# Substitutions in a minibinder against a DUF7668 domain-containing protein

The target is a DUF7668 domain-containing protein from Pseudoalteromonas.

Target sequence: MDAIKDIENEHPIASHWRPIIKRAVDAFSQNDFGLSTPIENIKPIPVDIALANKSYVSDYGEVLISLPEDTWETSCARWMGDYWQIIVDLFTENEGRSDLVLNGRVMVKNGNISLEIGLIYVP

Starting binder: RLRERFAKGGEGIRDFLRKYYKPISTPGWRRAEPSEEDRDPELRERLLEEIRELAEEIFDDPDDVEFLMDLLEDADNEILRSMLFMLRRFR

All structures and binding effects described here were predicted by computation, not measured.

## Step 1: phenylalanine 16 to methionine

Binder Phe16, in helix 2, had no assignable contacts because the starting design could not be placed reliably on the target. Against that design, methionine was predicted to leave binding about the same. The placement stayed uncertain, and Phe16 was retained.

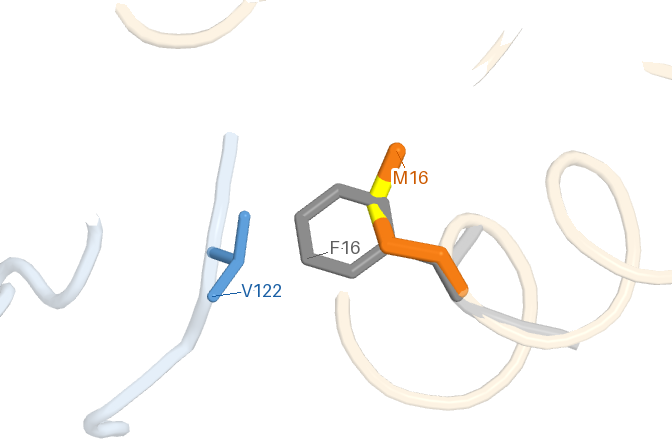
Phenylalanine 16 to methionine near target Val122, with the old binder laid onto the new pose (old side chain gray, new orange, target blue). Only one of the repeated predictions is pictured each time, with dashes for its possible hydrogen bonds; the discussion ignores those that don't recur across predictions.

## Step 2: arginine 5 to lysine, lysine 8 to arginine, proline 23 to histidine

The binder's Arg5 and Lys8 (helix 1) and Pro23 (helix 2) likewise lacked known partners. Following these substitutions, it was expected to bind more tightly and became the running best.

Lys5 lay against target Val122, Arg8 against Tyr60 with a salt bridge to Glu95, and His23 against Gly118 and Leu119. Charge pairing or removing a backbone-constraining proline may have helped, but their effects were not separated.

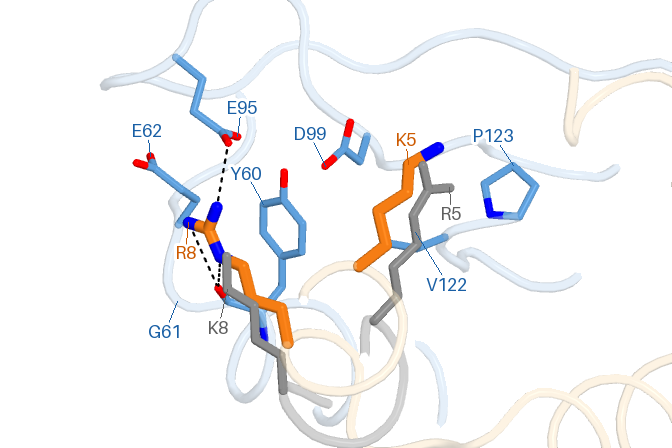
Arginine 5 to lysine and lysine 8 to arginine, near target Tyr60, Glu95 and Val122.

## Step 3: arginine 89 to lysine

Binder Arg89, in helix 5, touched target Ile87 and Pro123, hydrogen-bonded to Thr74's backbone and paired with the target's Asp89. The model indicated essentially unaltered binding. Lysine kept everything except the Pro123 contact, suggesting that either positive side chain served in this pose. Arginine stayed.

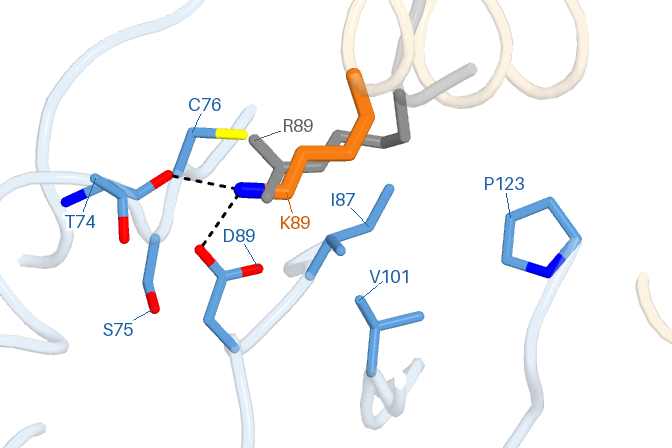
Arginine 89 to lysine, near target Thr74, Ile87, Asp89 and Pro123.

## Step 4: glutamate 78 to leucine

Binder Glu78, in helix 5, hydrogen-bonded to target Tyr83. Against the running best, leucine was predicted to give a comparable binder and was not adopted. It touched target Met80 instead, while binder Trp29 lost contact with Glu116. Hydrophobic packing may have offset the missing bond.

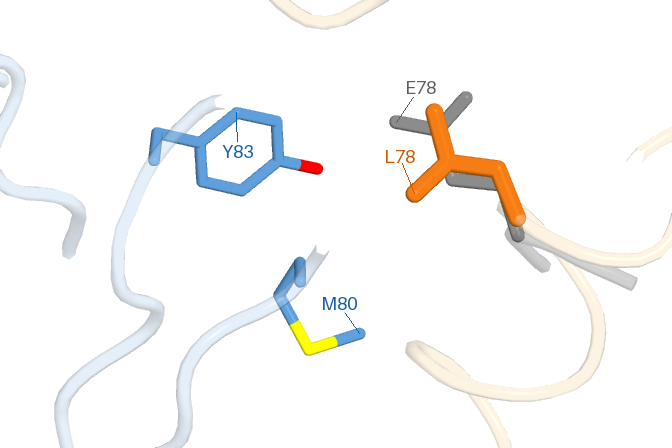
Glutamate 78 to leucine, near target Met80 and Tyr83.

## Step 5: arginine 30 to asparagine, arginine 31 to glutamine

In a binder loop, Arg30's backbone hydrogen-bonded to target Arg105, while Arg31 bonded to Met80's backbone and touched Asp82. Following the substitutions, weaker binding was expected, so both arginines stayed.

No reliable pose emerged. Losing positive charge beside acidic Asp82 was a plausible cause, though neither substitution was tested alone.

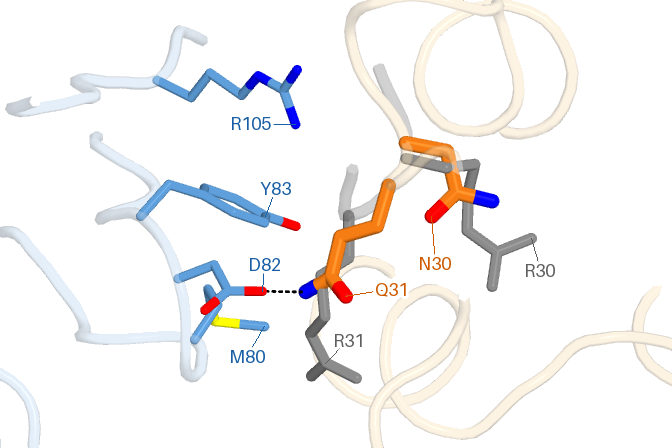
Arginine 30 to asparagine and arginine 31 to glutamine, near target Met80, Asp82 and Arg105.

## Step 6: phenylalanine 85 to methionine

Binder Phe85, in helix 5, rested on target Glu10, Cys76, Arg78, Gln85, Ile86 and Ile87. Computed binding was about unchanged, and phenylalanine remained.

Methionine covered much the same patch, exchanging Glu10 for Ala77, and binder Tyr20 reached target Tyr121. Hydrophobic bulk apparently mattered more than an aromatic ring.

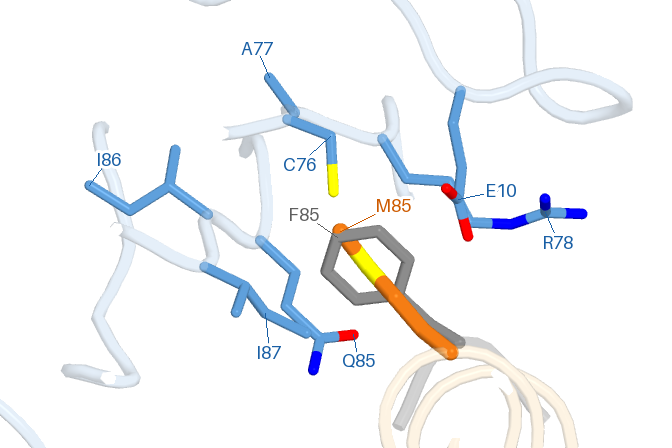
Phenylalanine 85 to methionine, near target Cys76, Arg78 and Ile87.

## Step 7: glycine 9 to aspartate

Binder Gly9, in helix 1, only grazed target Tyr56. Against the running best, aspartate made no clear predicted difference and was dropped. It found no lasting partner, suggesting a peripheral position.

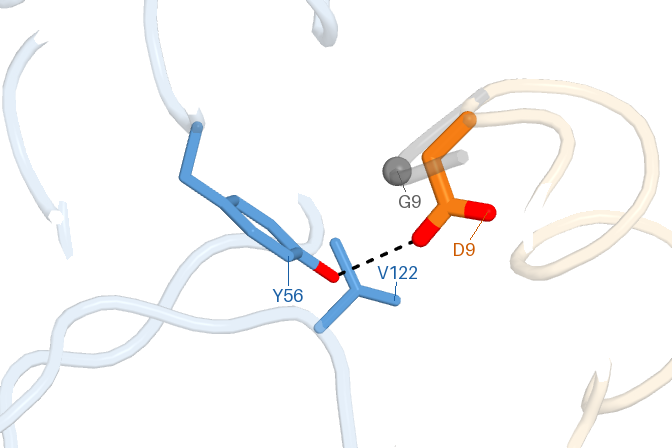
Glycine 9 to aspartate, near target Tyr56 and Val122.

## Step 8: serine 82 to leucine

Binder Ser82, in helix 5, hydrogen-bonded to target Gln85. With leucine, the binder was expected to hold less tightly, so serine stayed. The pose became uncertain, perhaps because a bulky nonpolar side chain could not satisfy the glutamine's amide.

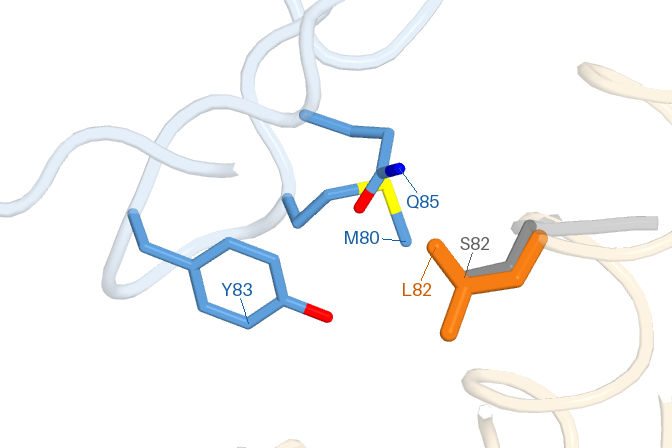
Serine 82 to leucine, near target Met80, Tyr83 and Gln85.

## Step 9: lysine 19 to arginine

Binder Lys19, in helix 2, leaned on target Leu119. The model indicated improved binding, making this the running best. Arginine touched the same leucine, so the contacts did not explain the gain.

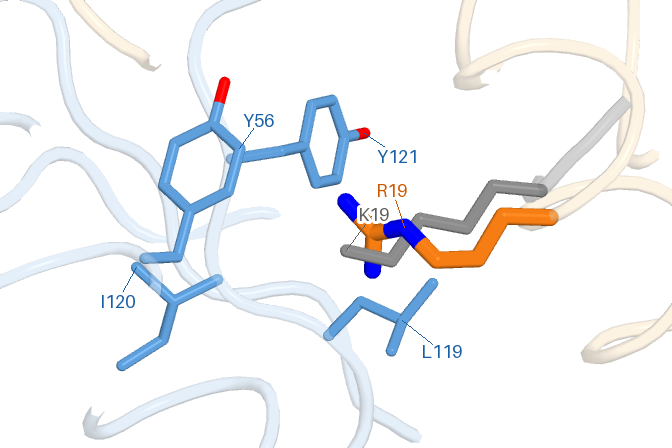
Lysine 19 to arginine, near target Leu119 and Tyr121.

## Step 10: arginine 81 to aspartate, arginine 89 to asparagine

Binder Arg81, in helix 5, touched target Ile7 and Met80 and paired with Glu8, but sat near positively charged Arg78. Binder Arg89 had its earlier partners plus Cys76. Against the running best, the substitutions were predicted to give a poorer binder and were discarded.

Asp81 paired with target Arg78 and kept Met80, while Asn89 hydrogen-bonded to Glu10 and kept Ile87. Relieving the repulsion apparently did not repay the loss of the original salt bridges and packing.

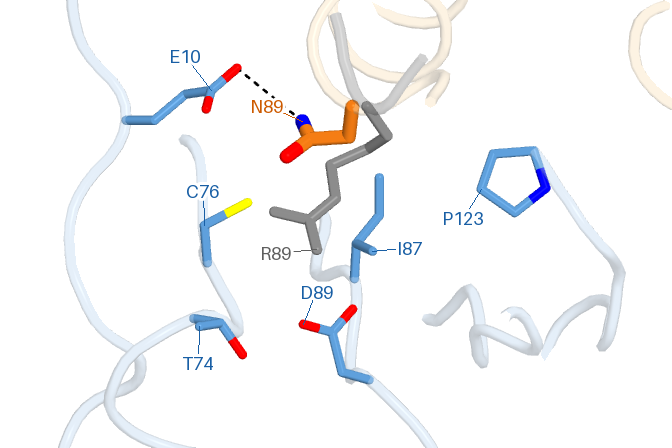
Arginine 89 to asparagine, near target Glu10, Ile87 and Asp89.

## Step 11: arginine 89 to alanine

Binder Arg89 still engaged target Thr74, Cys76, Ile87, Asp89 and Pro123. Following the substitution, looser binding was expected, and arginine was kept.

Alanine touched only Ile87 and Pro123, although binder Arg81 gained a hydrogen bond to Ile7's backbone. Since lysine had been tolerated, length and positive charge probably mattered here.

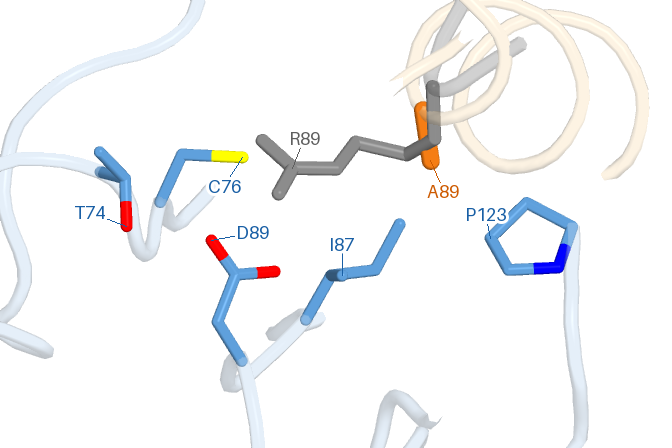
Arginine 89 to alanine, near target Thr74, Ile87, Asp89 and Pro123.

## Step 12: arginine 8 to aspartate, glutamate 11 to lysine, arginine 19 to histidine

The binder's Arg8, loop residue Glu11 and Arg19 lay against target Tyr60, Tyr56 and Leu119, respectively. The model indicated impaired binding, and none of the substitutions was kept.

Asp8 and Lys11 made no persistent contacts, and His19 merely brushed Leu119. Lost packing was a likely cause, but no single substitution could be blamed.

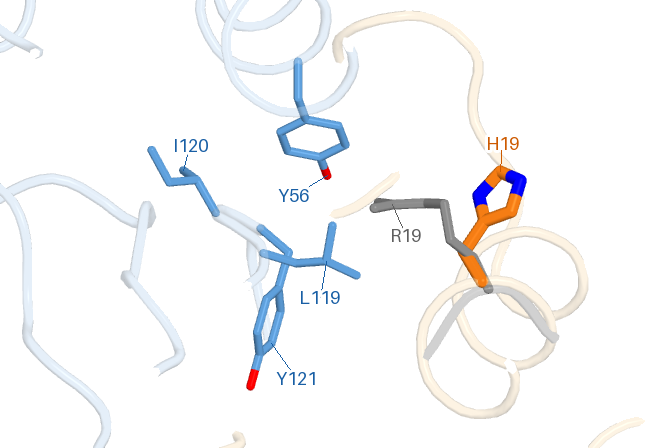
Arginine 19 to histidine, near target Leu119 and Tyr121.

## Step 13: glutamate 11 to methionine

Binder Glu11 rested on target Tyr56. Against the running best, methionine was predicted to give a far better binder and was carried forward.

Met11 touched the same tyrosine, but the pose shifted. Binder Phe6's backbone now hydrogen-bonded to target Tyr56, and Arg8 bonded to Tyr60's backbone. Binder His23 left Leu119, and Trp29 lost its Gly104 contact and backbone bond to Arg105. An uncharged, flexible side chain probably suited the aromatic ring better, letting helix 1 settle against the target.

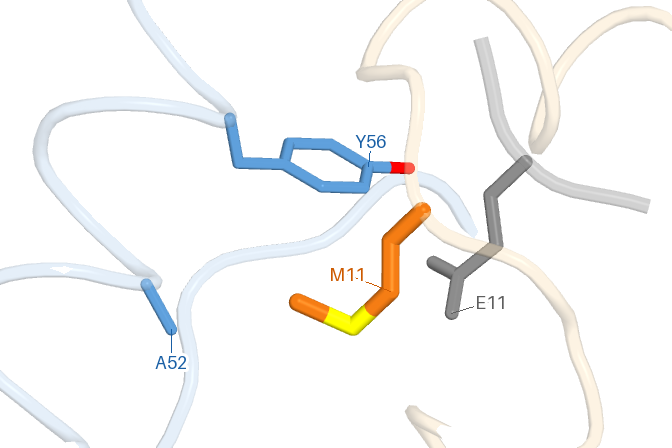
Glutamate 11 to methionine, near target Ala52 and Tyr56.

## Step 14: arginine 89 to lysine

In the shifted pose, binder Arg89 paired with target Glu10 and touched Ile87 and Pro123. Following this substitution, much weaker binding was expected, so arginine stayed.

Lysine kept the packing but turned to target Thr74 and Asp89. The binder moved, losing Phe6's bond to Tyr56, Arg8's backbone-to-backbone bond with Tyr60 and Phe16's contact with Leu119, while His23 regained Leu119. Arginine's reach to Glu10 may have stabilized the newer pose, which would explain why lysine had been tolerated only earlier.

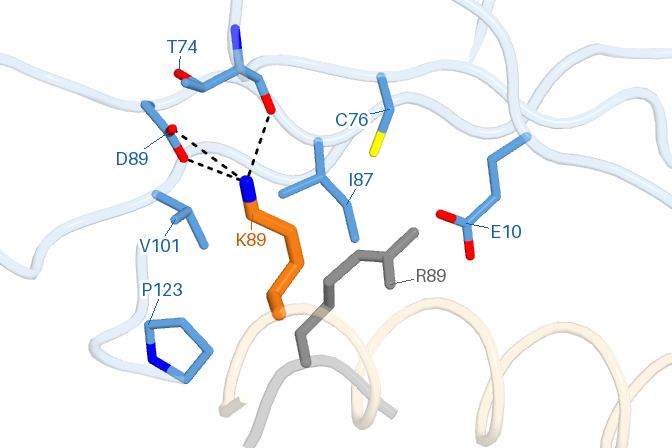
Arginine 89 to lysine, near target Glu10, Thr74 and Asp89.

## Step 15: phenylalanine 90 to methionine

Binder Phe90, in helix 5, lay against target Tyr121 and Pro123. The model indicated greatly impaired binding, and phenylalanine was retained.

Methionine kept only Pro123. The pose shifted, with binder Tyr20 taking up Tyr121, Arg8 losing its bonds to Tyr60, and Phe16 leaving Leu119. The ring's packing against tyrosine probably helped position the whole binder.

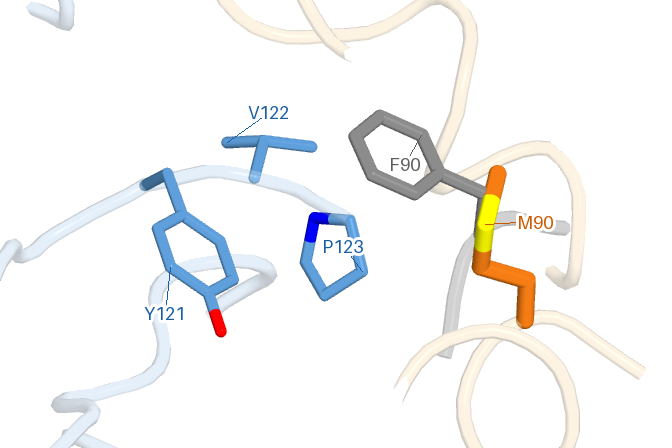
Phenylalanine 90 to methionine, near target Tyr121 and Pro123.

## Step 16: arginine 31 to lysine, arginine 81 to lysine, phenylalanine 90 to methionine

Binder Arg31 engaged target Met80, Gly81 and Asp82, Arg81 sat near Arg78, and Phe90 touched Tyr121 and Pro123. Against the running best, the combination was predicted to give a far poorer binder and was set aside.

No dependable pose remained. Met90 alone had already caused a large predicted loss, so the lysines could not be judged.

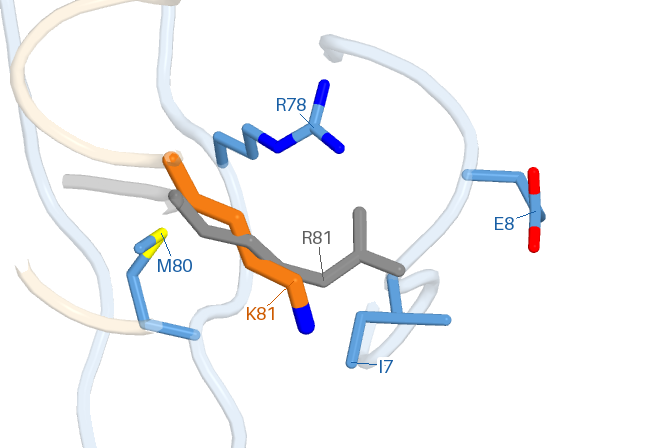
Arginine 81 to lysine, near target Ile7, Glu8, Arg78 and Met80.

## Step 17: alanine 32 to glutamate, serine 82 to asparagine

Binder loop residue Ala32 skimmed target Asp82, and Ser82 hydrogen-bonded to Gln85. Following these substitutions, tighter binding was expected, and both were kept.

Glu32 formed a salt bridge with target Lys109, while Asn82 bonded to Tyr83 and Gln85. Binder Arg81 regained Ile7, and His23 lost a hydrogen bond to Asn103. Either new polar pairing could have supplied the gain.

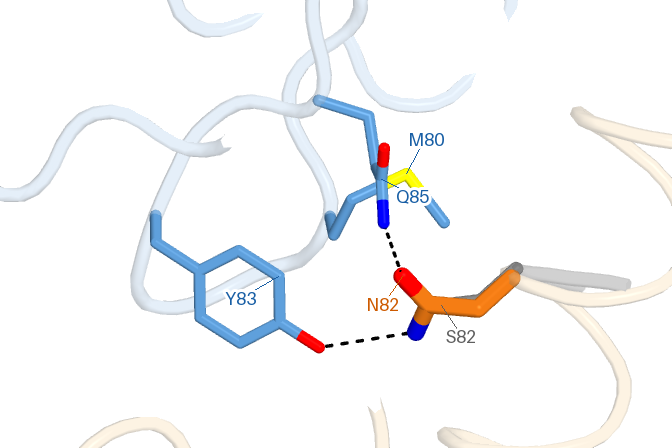
Serine 82 to asparagine, near target Tyr83 and Gln85.

## What this target wants from a binder

The best design came from step 17, carrying Lys5, Arg8, Met11, Arg19, His23, Glu32 and Asn82. It had a confidently modelled interface and far better predicted binding than the start.

Final binder: RLREKFARGGMGIRDFLRRYYKHISTPGWRREEPSEEDRDPELRERLLEEIRELAEEIFDDPDDVEFLMDLLEDADNEILRNMLFMLRRFR

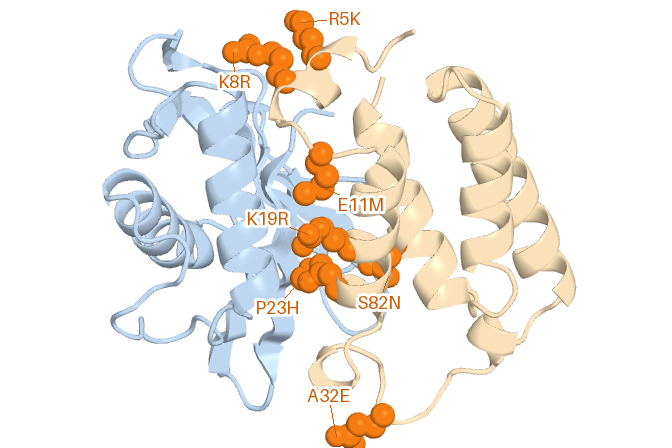
The final complex, target pale blue and binder pale orange, with side chains that differ from the start as orange spheres.

The predictions favored hydrophobic packing on the target's tyrosines: binder Met11 on Tyr56, Phe90 on Tyr121 and Pro123, and Phe16 on Leu119 and Tyr121. Position 85 accepted phenylalanine or methionine over target Ile87. Binder Trp29, never varied, covered a patch including target Tyr83, Val106 and Met107, and the backbones of His23 and Ile24 bonded to Arg105.

Arginine was favored at binder position 89, beside target Glu10, and at 19, which finally rested on Ala52. With less direct evidence, the predictions also favored Arg8 by target Tyr60 and Glu95, Arg31 by Asp82, Glu32 by Lys109, and a small polar residue at 82 facing Gln85.

They argued against leucine at binder position 82, methionine at 90, short side chains at 89 and, in the later pose, even lysine there. A substitution tolerated in one pose needed retesting once the binder had moved.